Biochemist: The target is the histone RNA hairpin-binding protein of Drosophila melanogaster, possibly just one domain of it. The binder is a nanobody, and each chain is numbered sequentially from its first residue.
Target sequence: SSSYTEADPAILSRRQKQIDYGKNTAAYERYVEMVPKDERTRDHPRTPNKYGKYSRRAFDGMVKIWRKSMHIYDPPTQARDTAKDSNSDSDSD
Starting binder sequence: QVQLVESGGGLVRPGGSLRLSCAASGSISSFNALGWYRQAPGKQRELVARIIGRGHIDYADSVKGRFTISRDNAKNAVYLQMNSLKPEDTAVYYCNAIRVIGGAEDYWGQGTQVTVSS
Every structure and every binding outcome we discuss is inferred by computation; none has been measured.

Take D58->N first. D58 sits in the binder's CDR2, forms a salt bridge with the target's R30 and packs against its P76. Good idea or bad idea for binding?

Structural biologist: Bad idea; predicted binding drops sharply, and the starting design stays the baseline. The model finds no reliable placement for N58. Asparagine is neutral, so it can't replace the salt bridge with R30, which probably hurts here.

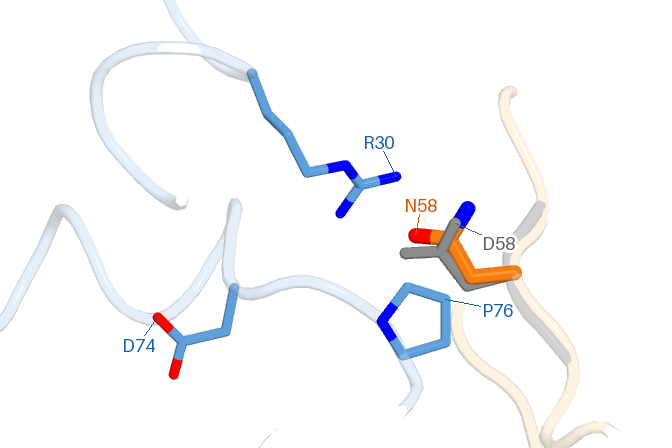
D58->N laid onto the earlier design's pose, with the old side chain in gray, the new one in orange and the target's R30, D74 and P76 in blue. Throughout, dashed lines are the polar contacts of just the one model drawn; the text counts only contacts that most of the models share.

Biochemist: Next, H56->R + I98->L + I101->M. In the baseline, H56 in CDR2 packs on the target's M34, while I98 and I101 in CDR3 pack on its I72 and R42. Does this make a better or a worse binder?

Structural biologist: A much worse binder, by prediction, so the baseline is unchanged. None of the three new side chains gets a dependable position. One possible problem is that R56 brings positive charge towards the target's R30, but the mutations can't be judged separately.

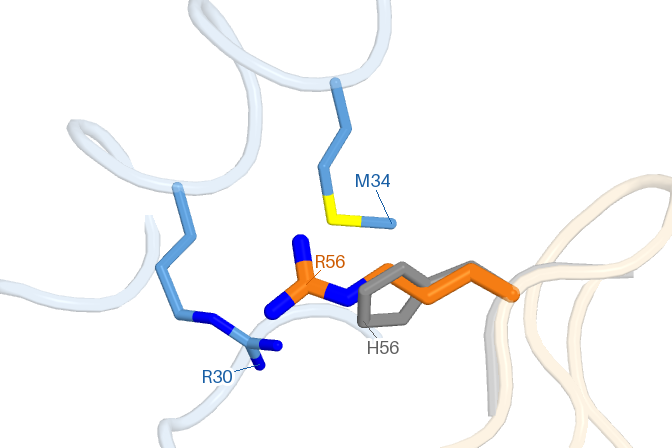
H56->R laid onto the earlier design's pose, with the target's R30 and M34.

Biochemist: Classify G103->I as affinity-enhancing, affinity-reducing or neutral. G103 is in CDR3 and only grazes the target's I65.

Structural biologist: Strongly affinity-reducing, as predicted, and the baseline stands. The modelled complex loses its well-defined arrangement. Glycine has no side chain, so isoleucine probably adds bulk where there is little room for it.

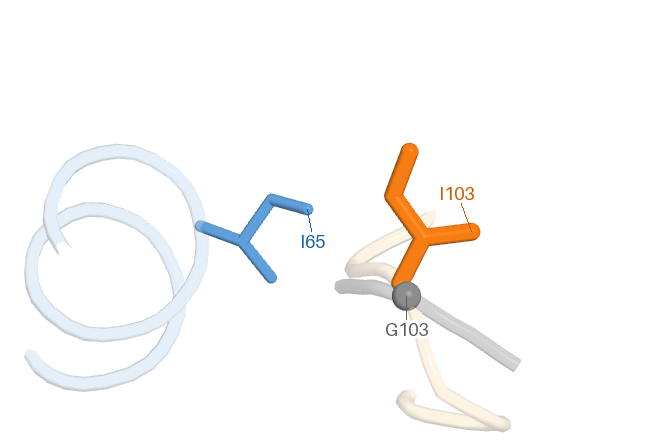
G103->I in CDR3, with the target's I65.

Biochemist: Is R54->L + D58->Q + Y59->H predicted to bring about stronger binding than the baseline's? All three are in CDR2. R54 has no lasting contact with the target, D58 has its salt bridge with R30 and packing on P76, and Y59 touches P76 only lightly.

Structural biologist: No, predicted binding weakens greatly, and the baseline is kept. No trustworthy contacts emerge for the new residues. Q58 has no charge to pair with the target's R30, which may contribute, though the other two changes could matter as well.

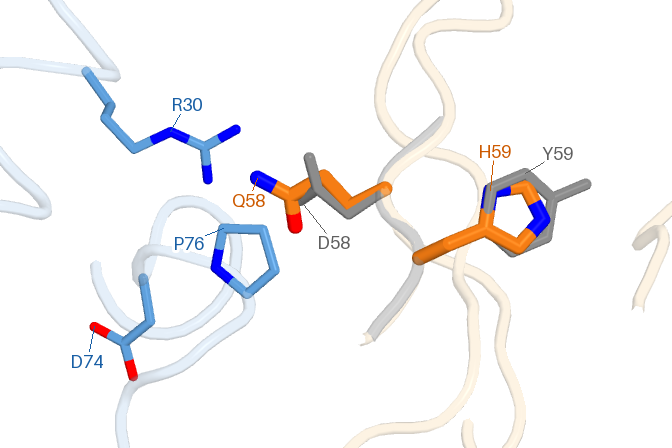
D58->Q and Y59->H laid onto the earlier design's pose, with the target's R30, D74 and P76.

Biochemist: How's binding affected by N96->S? N96 is at the start of CDR3 and makes no lasting contact with the target.

Structural biologist: It isn't, really: the prediction is about level, and the baseline remains as it was. S96 makes no lasting contact either. Exchanging one small polar residue for another away from the target would be expected to change little.

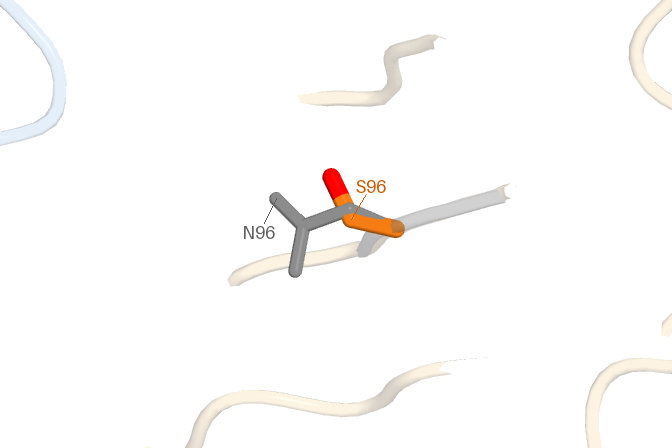
N96->S, with the old binder laid onto the new pose and no target residue close enough to be drawn.

Biochemist: Would you expect I98->K to destabilise the complex? I98 is the CDR3 residue that packs on the target's I72.

Structural biologist: No, the complex is predicted to be more stable, and this design becomes the new baseline. K98 still packs on I72, presumably through the carbon chain of lysine. Elsewhere, the binder's V100 gains packing on the target's H44, while A33 loses its packing on I72. Those small shifts don't clearly explain the gain.

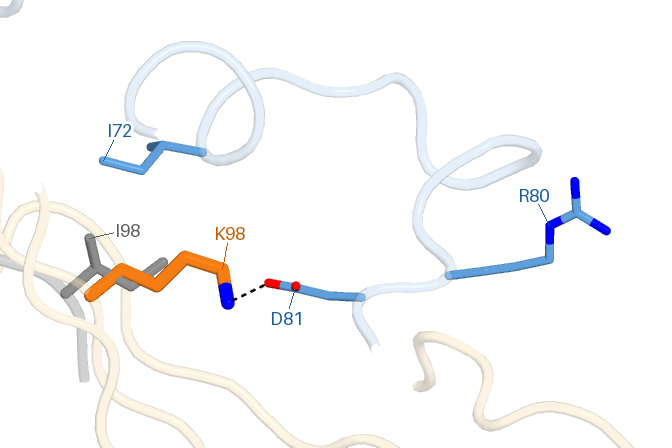
I98->K in CDR3, with the target's I72, R80 and D81.

Biochemist: On that baseline, N32->G + I52->V + D58->S: good idea or bad idea? N32 in CDR1 hydrogen-bonds to the backbone of the target's D43 and packs on I72. In CDR2, I52 packs on M34 and Y73, and D58 holds R30 and packs on P76.

Structural biologist: Bad idea; predicted binding falls a long way, and the K98 design stays the baseline. The interface can no longer be placed with any certainty. All three side chains shrink, so they probably fill less of the space against the target, but the share of each is unknown.

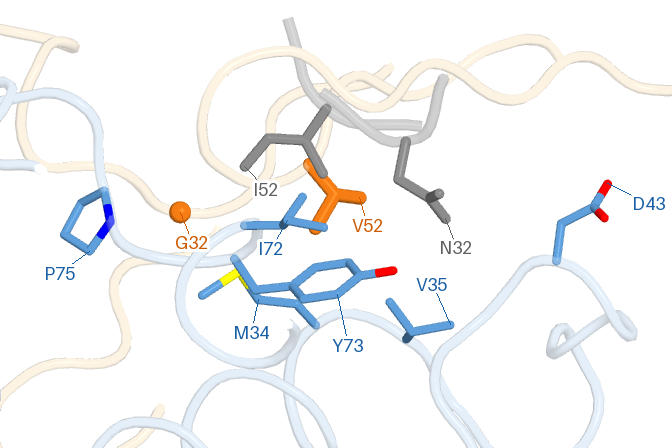
N32->G and I52->V, with the target's M34, V35, D43, I72, Y73 and P75.

Biochemist: Does V100->N + I101->N + D106->H give a better or a worse binder? All are in CDR3. V100 packs on the target's D43, H44 and P45, I101 packs on D43, and D106 has no lasting contact.

Structural biologist: A far worse one, according to the prediction, so the baseline holds. The model doesn't commit to a position for the altered loop. N100 is more polar than valine and probably suits the surface of P45 less well, though this trio can't prove that.

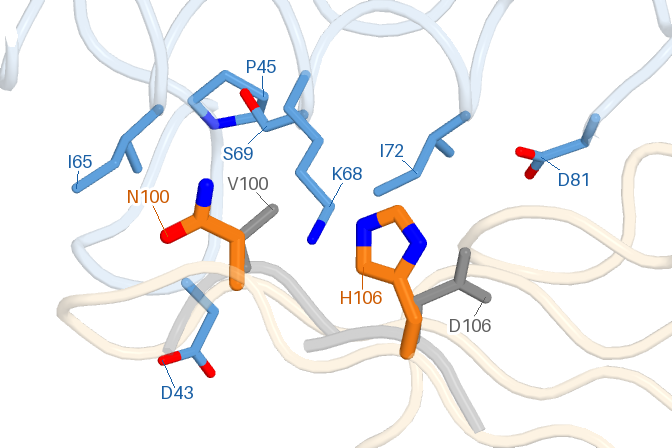
V100->N and D106->H laid onto the earlier design's pose, with the target's D43, P45, I65, K68, S69, I72 and D81.

Biochemist: Classify D58->E + V100->I + I101->L for me. The old residues are the same D58, with its salt bridge to R30 and packing on P76, and the same V100 and I101 packing around D43.

Structural biologist: Affinity-reducing, by a wide predicted margin, with no change of baseline. Yet E58 keeps both the salt bridge and the P76 packing, and I100 even adds contacts with the target's S69 and I72. L101 only brushes R42 and D43, and the binder's H56 loses a hydrogen bond to R30. These modest losses don't explain so large a drop.

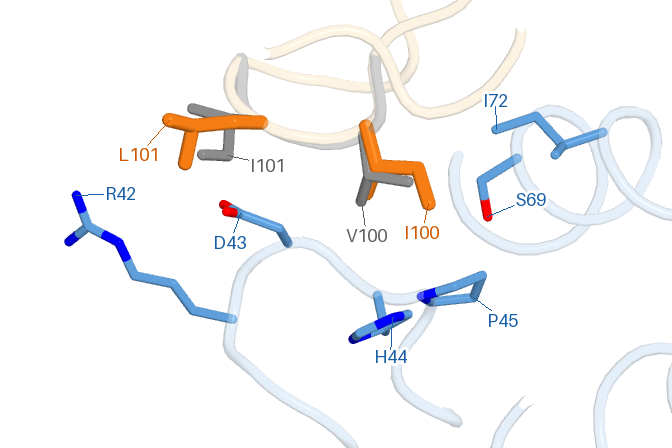
V100->I and I101->L, with the target's R42, D43, H44, P45, S69 and I72.

Biochemist: Is N32->P + K98->I + A104->I predicted to beat the baseline for binding? N32 bonds to the backbone of D43 and packs on I72, and K98 packs on I72. A104, in CDR3, packs on the target's K68 and S69 and makes a backbone hydrogen bond to K68.

Structural biologist: Yes, the predicted binding is stronger, and this becomes the baseline. P32 packs on D43 and H44, I98 keeps I72, and I104 reaches I65 as well as K68 and S69. The binder's S30 now packs on T41 and hydrogen-bonds to T41 and D43. The larger apolar I104 may help by covering more surface, but the three changes arrive together.

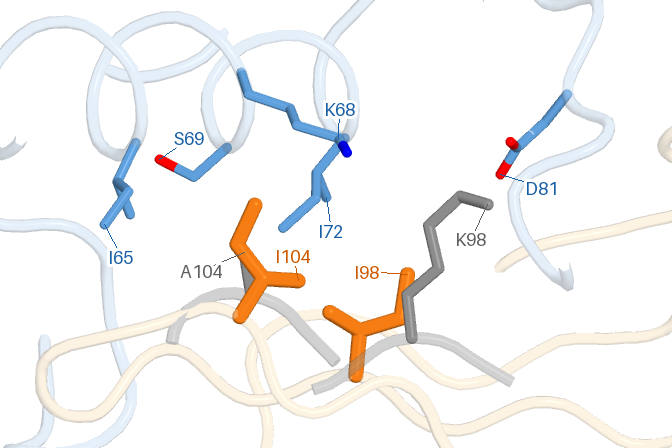
K98->I and A104->I, with the target's I65, K68, S69, I72 and D81.

Biochemist: How's binding affected by P32->N + A33->G + I101->T? P32 packs on D43 and H44, A33 lightly touches I72, and I101 packs on D43.

Structural biologist: Very negatively, the prediction says, so the baseline stays. N32 regains its hydrogen bond to the backbone of D43 and its packing on I72, and T101 hydrogen-bonds to D43. But S30 loses all its contacts with T41 and its hydrogen bond to D43. That loss may outweigh the new bonds, whichever mutation causes it.

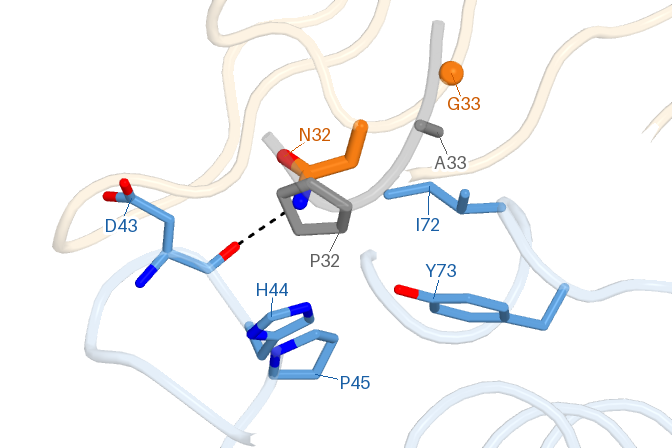
P32->N and A33->G, with the target's D43, H44, P45, I72 and Y73.

Biochemist: Would you expect I101->R to destabilise the complex? I101 packs on the target's D43.

Structural biologist: No, predicted stability stays about the same, and the baseline isn't replaced. R101 forms a salt bridge with D43 and packs on it, but also lies against R42, another positive charge. Attraction and repulsion may roughly cancel.

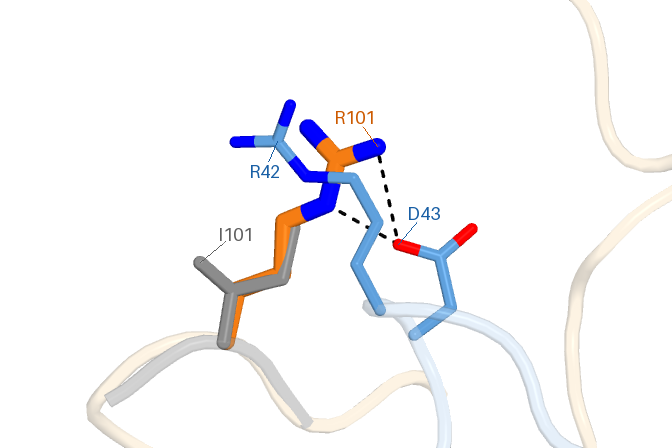
I101->R in CDR3, with the target's R42 and D43.

Biochemist: P32->H + G102->W + I104->Y: good idea or bad idea? P32 packs on D43 and H44, G102 just reaches I65, and I104 packs on I65, K68 and S69.

Structural biologist: Bad idea; predicted binding drops, and the baseline is retained. H32 gains hydrogen bonds to Y73 and to the backbone of D43, and packs on H44, I72 and Y73. W102 barely meets R42, and Y104 gives up I65. S30 again loses T41 and its bond to D43, a plausible cost that the contacts gained don't seem to repay.

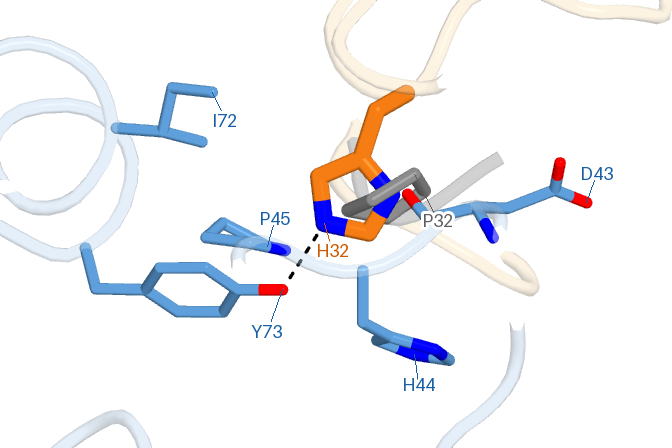
P32->H in CDR1, with the target's D43, H44, P45, I72 and Y73.

Biochemist: Does F31->S + G53->R + R54->Y turn this into a better or a worse binder? F31 in CDR1 lightly touches D43. In CDR2, G53 skims M34, and R54 now packs on the target's E39 and forms a salt bridge with it.

Structural biologist: A much worse binder is predicted, and the baseline stands. The contacts of the new residues can't be read with confidence. Replacing G53 with a long arginine may crowd the surface near M34, but the other two changes could be just as costly.

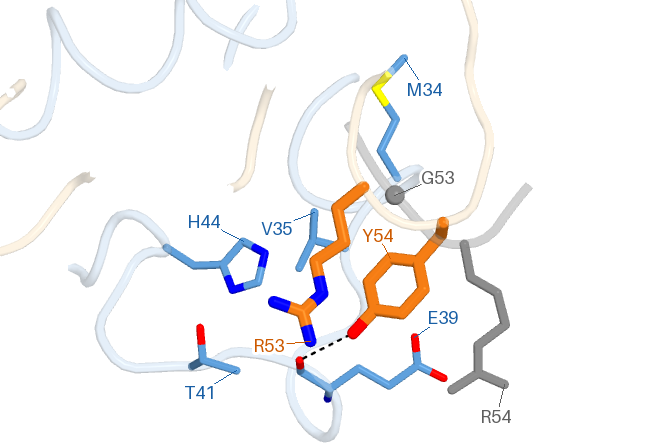
G53->R and R54->Y in CDR2, with the target's M34, V35, E39, T41 and H44.

Biochemist: Classify G53->Y + D58->I + G103->L. G53 and G103 make only slight contact, with M34 and I65 respectively, and D58 has its salt bridge with R30 and packing on P76.

Structural biologist: Affinity-reducing, and heavily so in the prediction; the baseline is unaltered. Y53 packs on the target's E39 and H44, I58 keeps P76, and L103 still meets I65 only lightly. The clear loss is the salt bridge with R30, since isoleucine has no charge. That may be part of the cost, alongside the bulk added at two glycines.

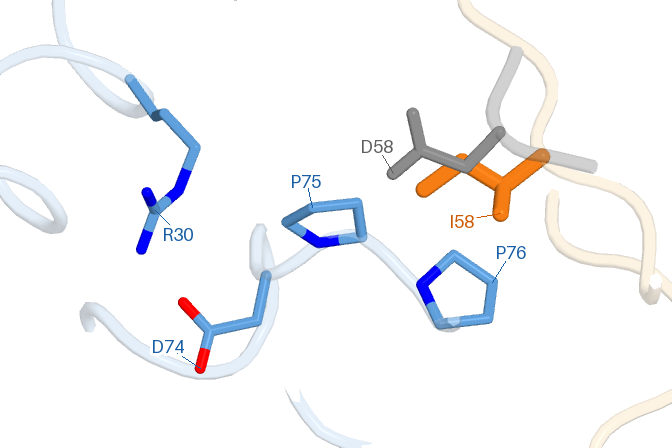
D58->I in CDR2, with the target's R30, D74, P75 and P76.

Biochemist: Is I98->K predicted to improve binding on the present baseline? I98 packs on I72, as before.

Structural biologist: No, predicted binding weakens greatly, and I98 stays. K98 packs on I72 and adds a hydrogen bond to the target's T82, and V100 and I104 gain contacts too. However, S30 loses its packing and backbone hydrogen bond with T41, and I101 loses D43. The same mutation helped on the starting design, so its effect depends on the surrounding residues, perhaps through those lost contacts.

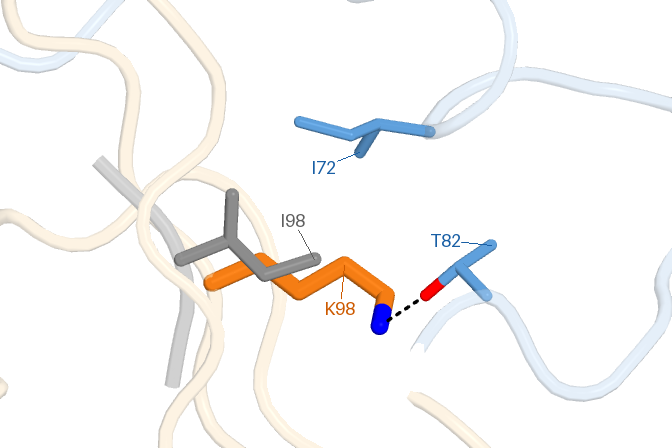
I98->K in CDR3, with the target's I72 and T82.

Biochemist: How's binding affected by Y59->D? Y59, in CDR2, has a marginal contact with the target's P76.

Structural biologist: Negatively, by prediction, and the baseline carries on. D59 makes no lasting contact. A small charged residue can't offer the broad aromatic surface of tyrosine, which may be why, though the contact lost is slight.

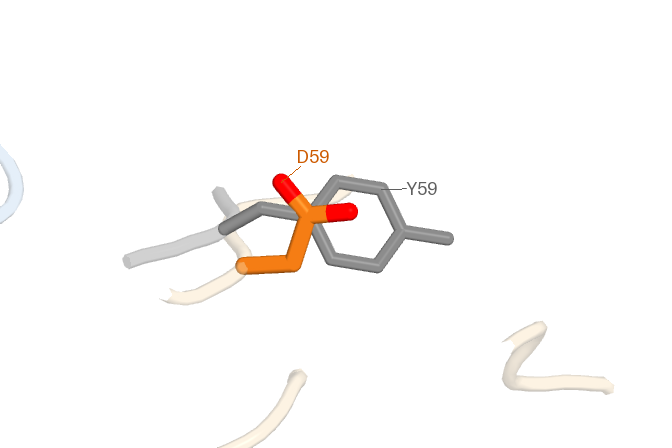
Y59->D in CDR2, with no target residue close enough to be drawn.

Biochemist: Would you expect I52->L + R54->V + D58->N to destabilise the complex? I52 packs on M34 and Y73, R54 packs on E39 and forms a salt bridge with it, and D58 forms one with R30 while packing on P76.

Structural biologist: No, the complex is predicted to be more stable, and this design becomes the baseline. L52 keeps M34 and Y73, V54 keeps its packing on E39, and N58 keeps P76. Both salt bridges are gone, and the binder's R50 no longer sits close to the like-charged R30. The contacts don't explain the gain. D58->N alone was very costly on the starting design, so N58 can't be called helpful in itself.

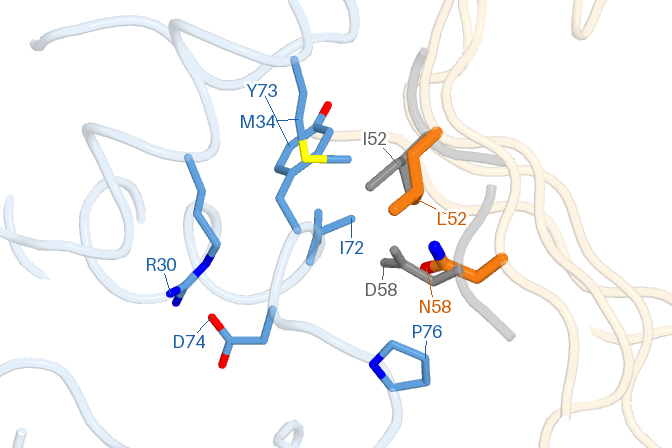
I52->L and D58->N, with the target's R30, M34, I72, Y73, D74 and P76.

Biochemist: P32->V + R50->E + G103->W: good idea or bad idea? P32 packs on D43 and H44, R50 in CDR2 hydrogen-bonds to the backbone of I72 and D74, and G103 lightly touches I65.

Structural biologist: Bad idea; predicted binding collapses, and the baseline is kept. No convincing interface is modelled. E50 reverses the charge of R50 and would probably sit poorly near the target's D74, but the mutations aren't separated.

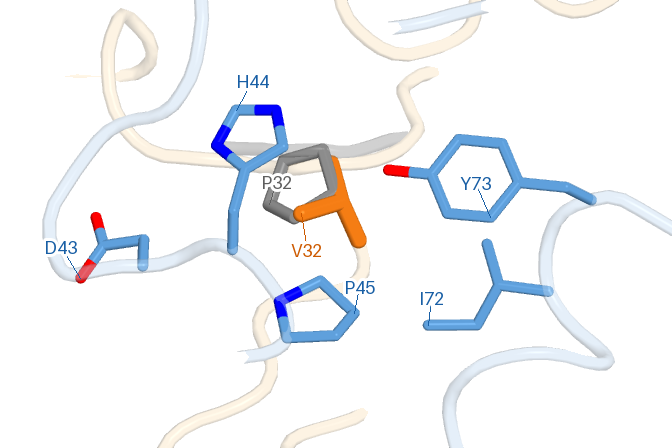
P32->V laid onto the earlier design's pose, with the target's D43, H44, P45, I72 and Y73.

Biochemist: Which design finishes on top?

Structural biologist: The one carrying L52, V54 and N58, along with P32 and I104. It is predicted to bind far better than the starting design.
Final binder sequence: QVQLVESGGGLVRPGGSLRLSCAASGSISSFPALGWYRQAPGKQRELVARILGVGHINYADSVKGRFTISRDNAKNAVYLQMNSLKPEDTAVYYCNAIRVIGGIEDYWGQGTQVTVSS

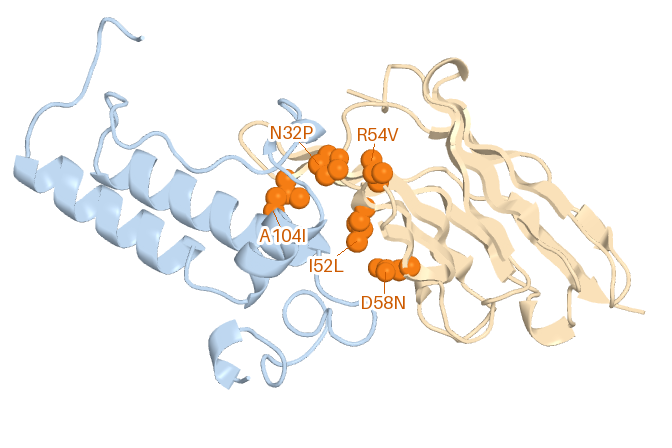
The whole final complex, with the target in pale blue, the binder in pale orange and the side chains that differ from the start as orange spheres.

Biochemist: So what does this target want from a binder?

Structural biologist: The predictions favor a mostly apolar surface, with a few well-placed polar contacts. In CDR1, P32 packs on the target's D43 and H44 while S30 bonds to T41 and D43. Designs that lost S30's contact with T41 ranked lower, even when they gained other bonds.

In CDR2, position 52 suits a leucine or isoleucine against M34 and Y73, and R50 is worth keeping for its bonds to the backbone of I72 and D74. Positions 54 and 58 are less settled: V54 and N58 work together in the best design, but neutral residues at 58 did badly in every other design. Y59 is better left alone.

In CDR3, I98 against I72 and I104 against K68 and S69 fit the final design, with V100 beside P45 and S69. Lysine at 98 helped in one background and hurt in another. Position 101 accepts isoleucine or arginine about equally, and N96 can become serine at little cost.

What to avoid is bulk at G103: isoleucine alone was very costly, and leucine and tryptophan also appeared only in failing combinations. Large residues at G53 look risky too, though they were never tried alone. And a new contact is no guarantee: several designs gained bonds or packing and were still predicted to bind worse.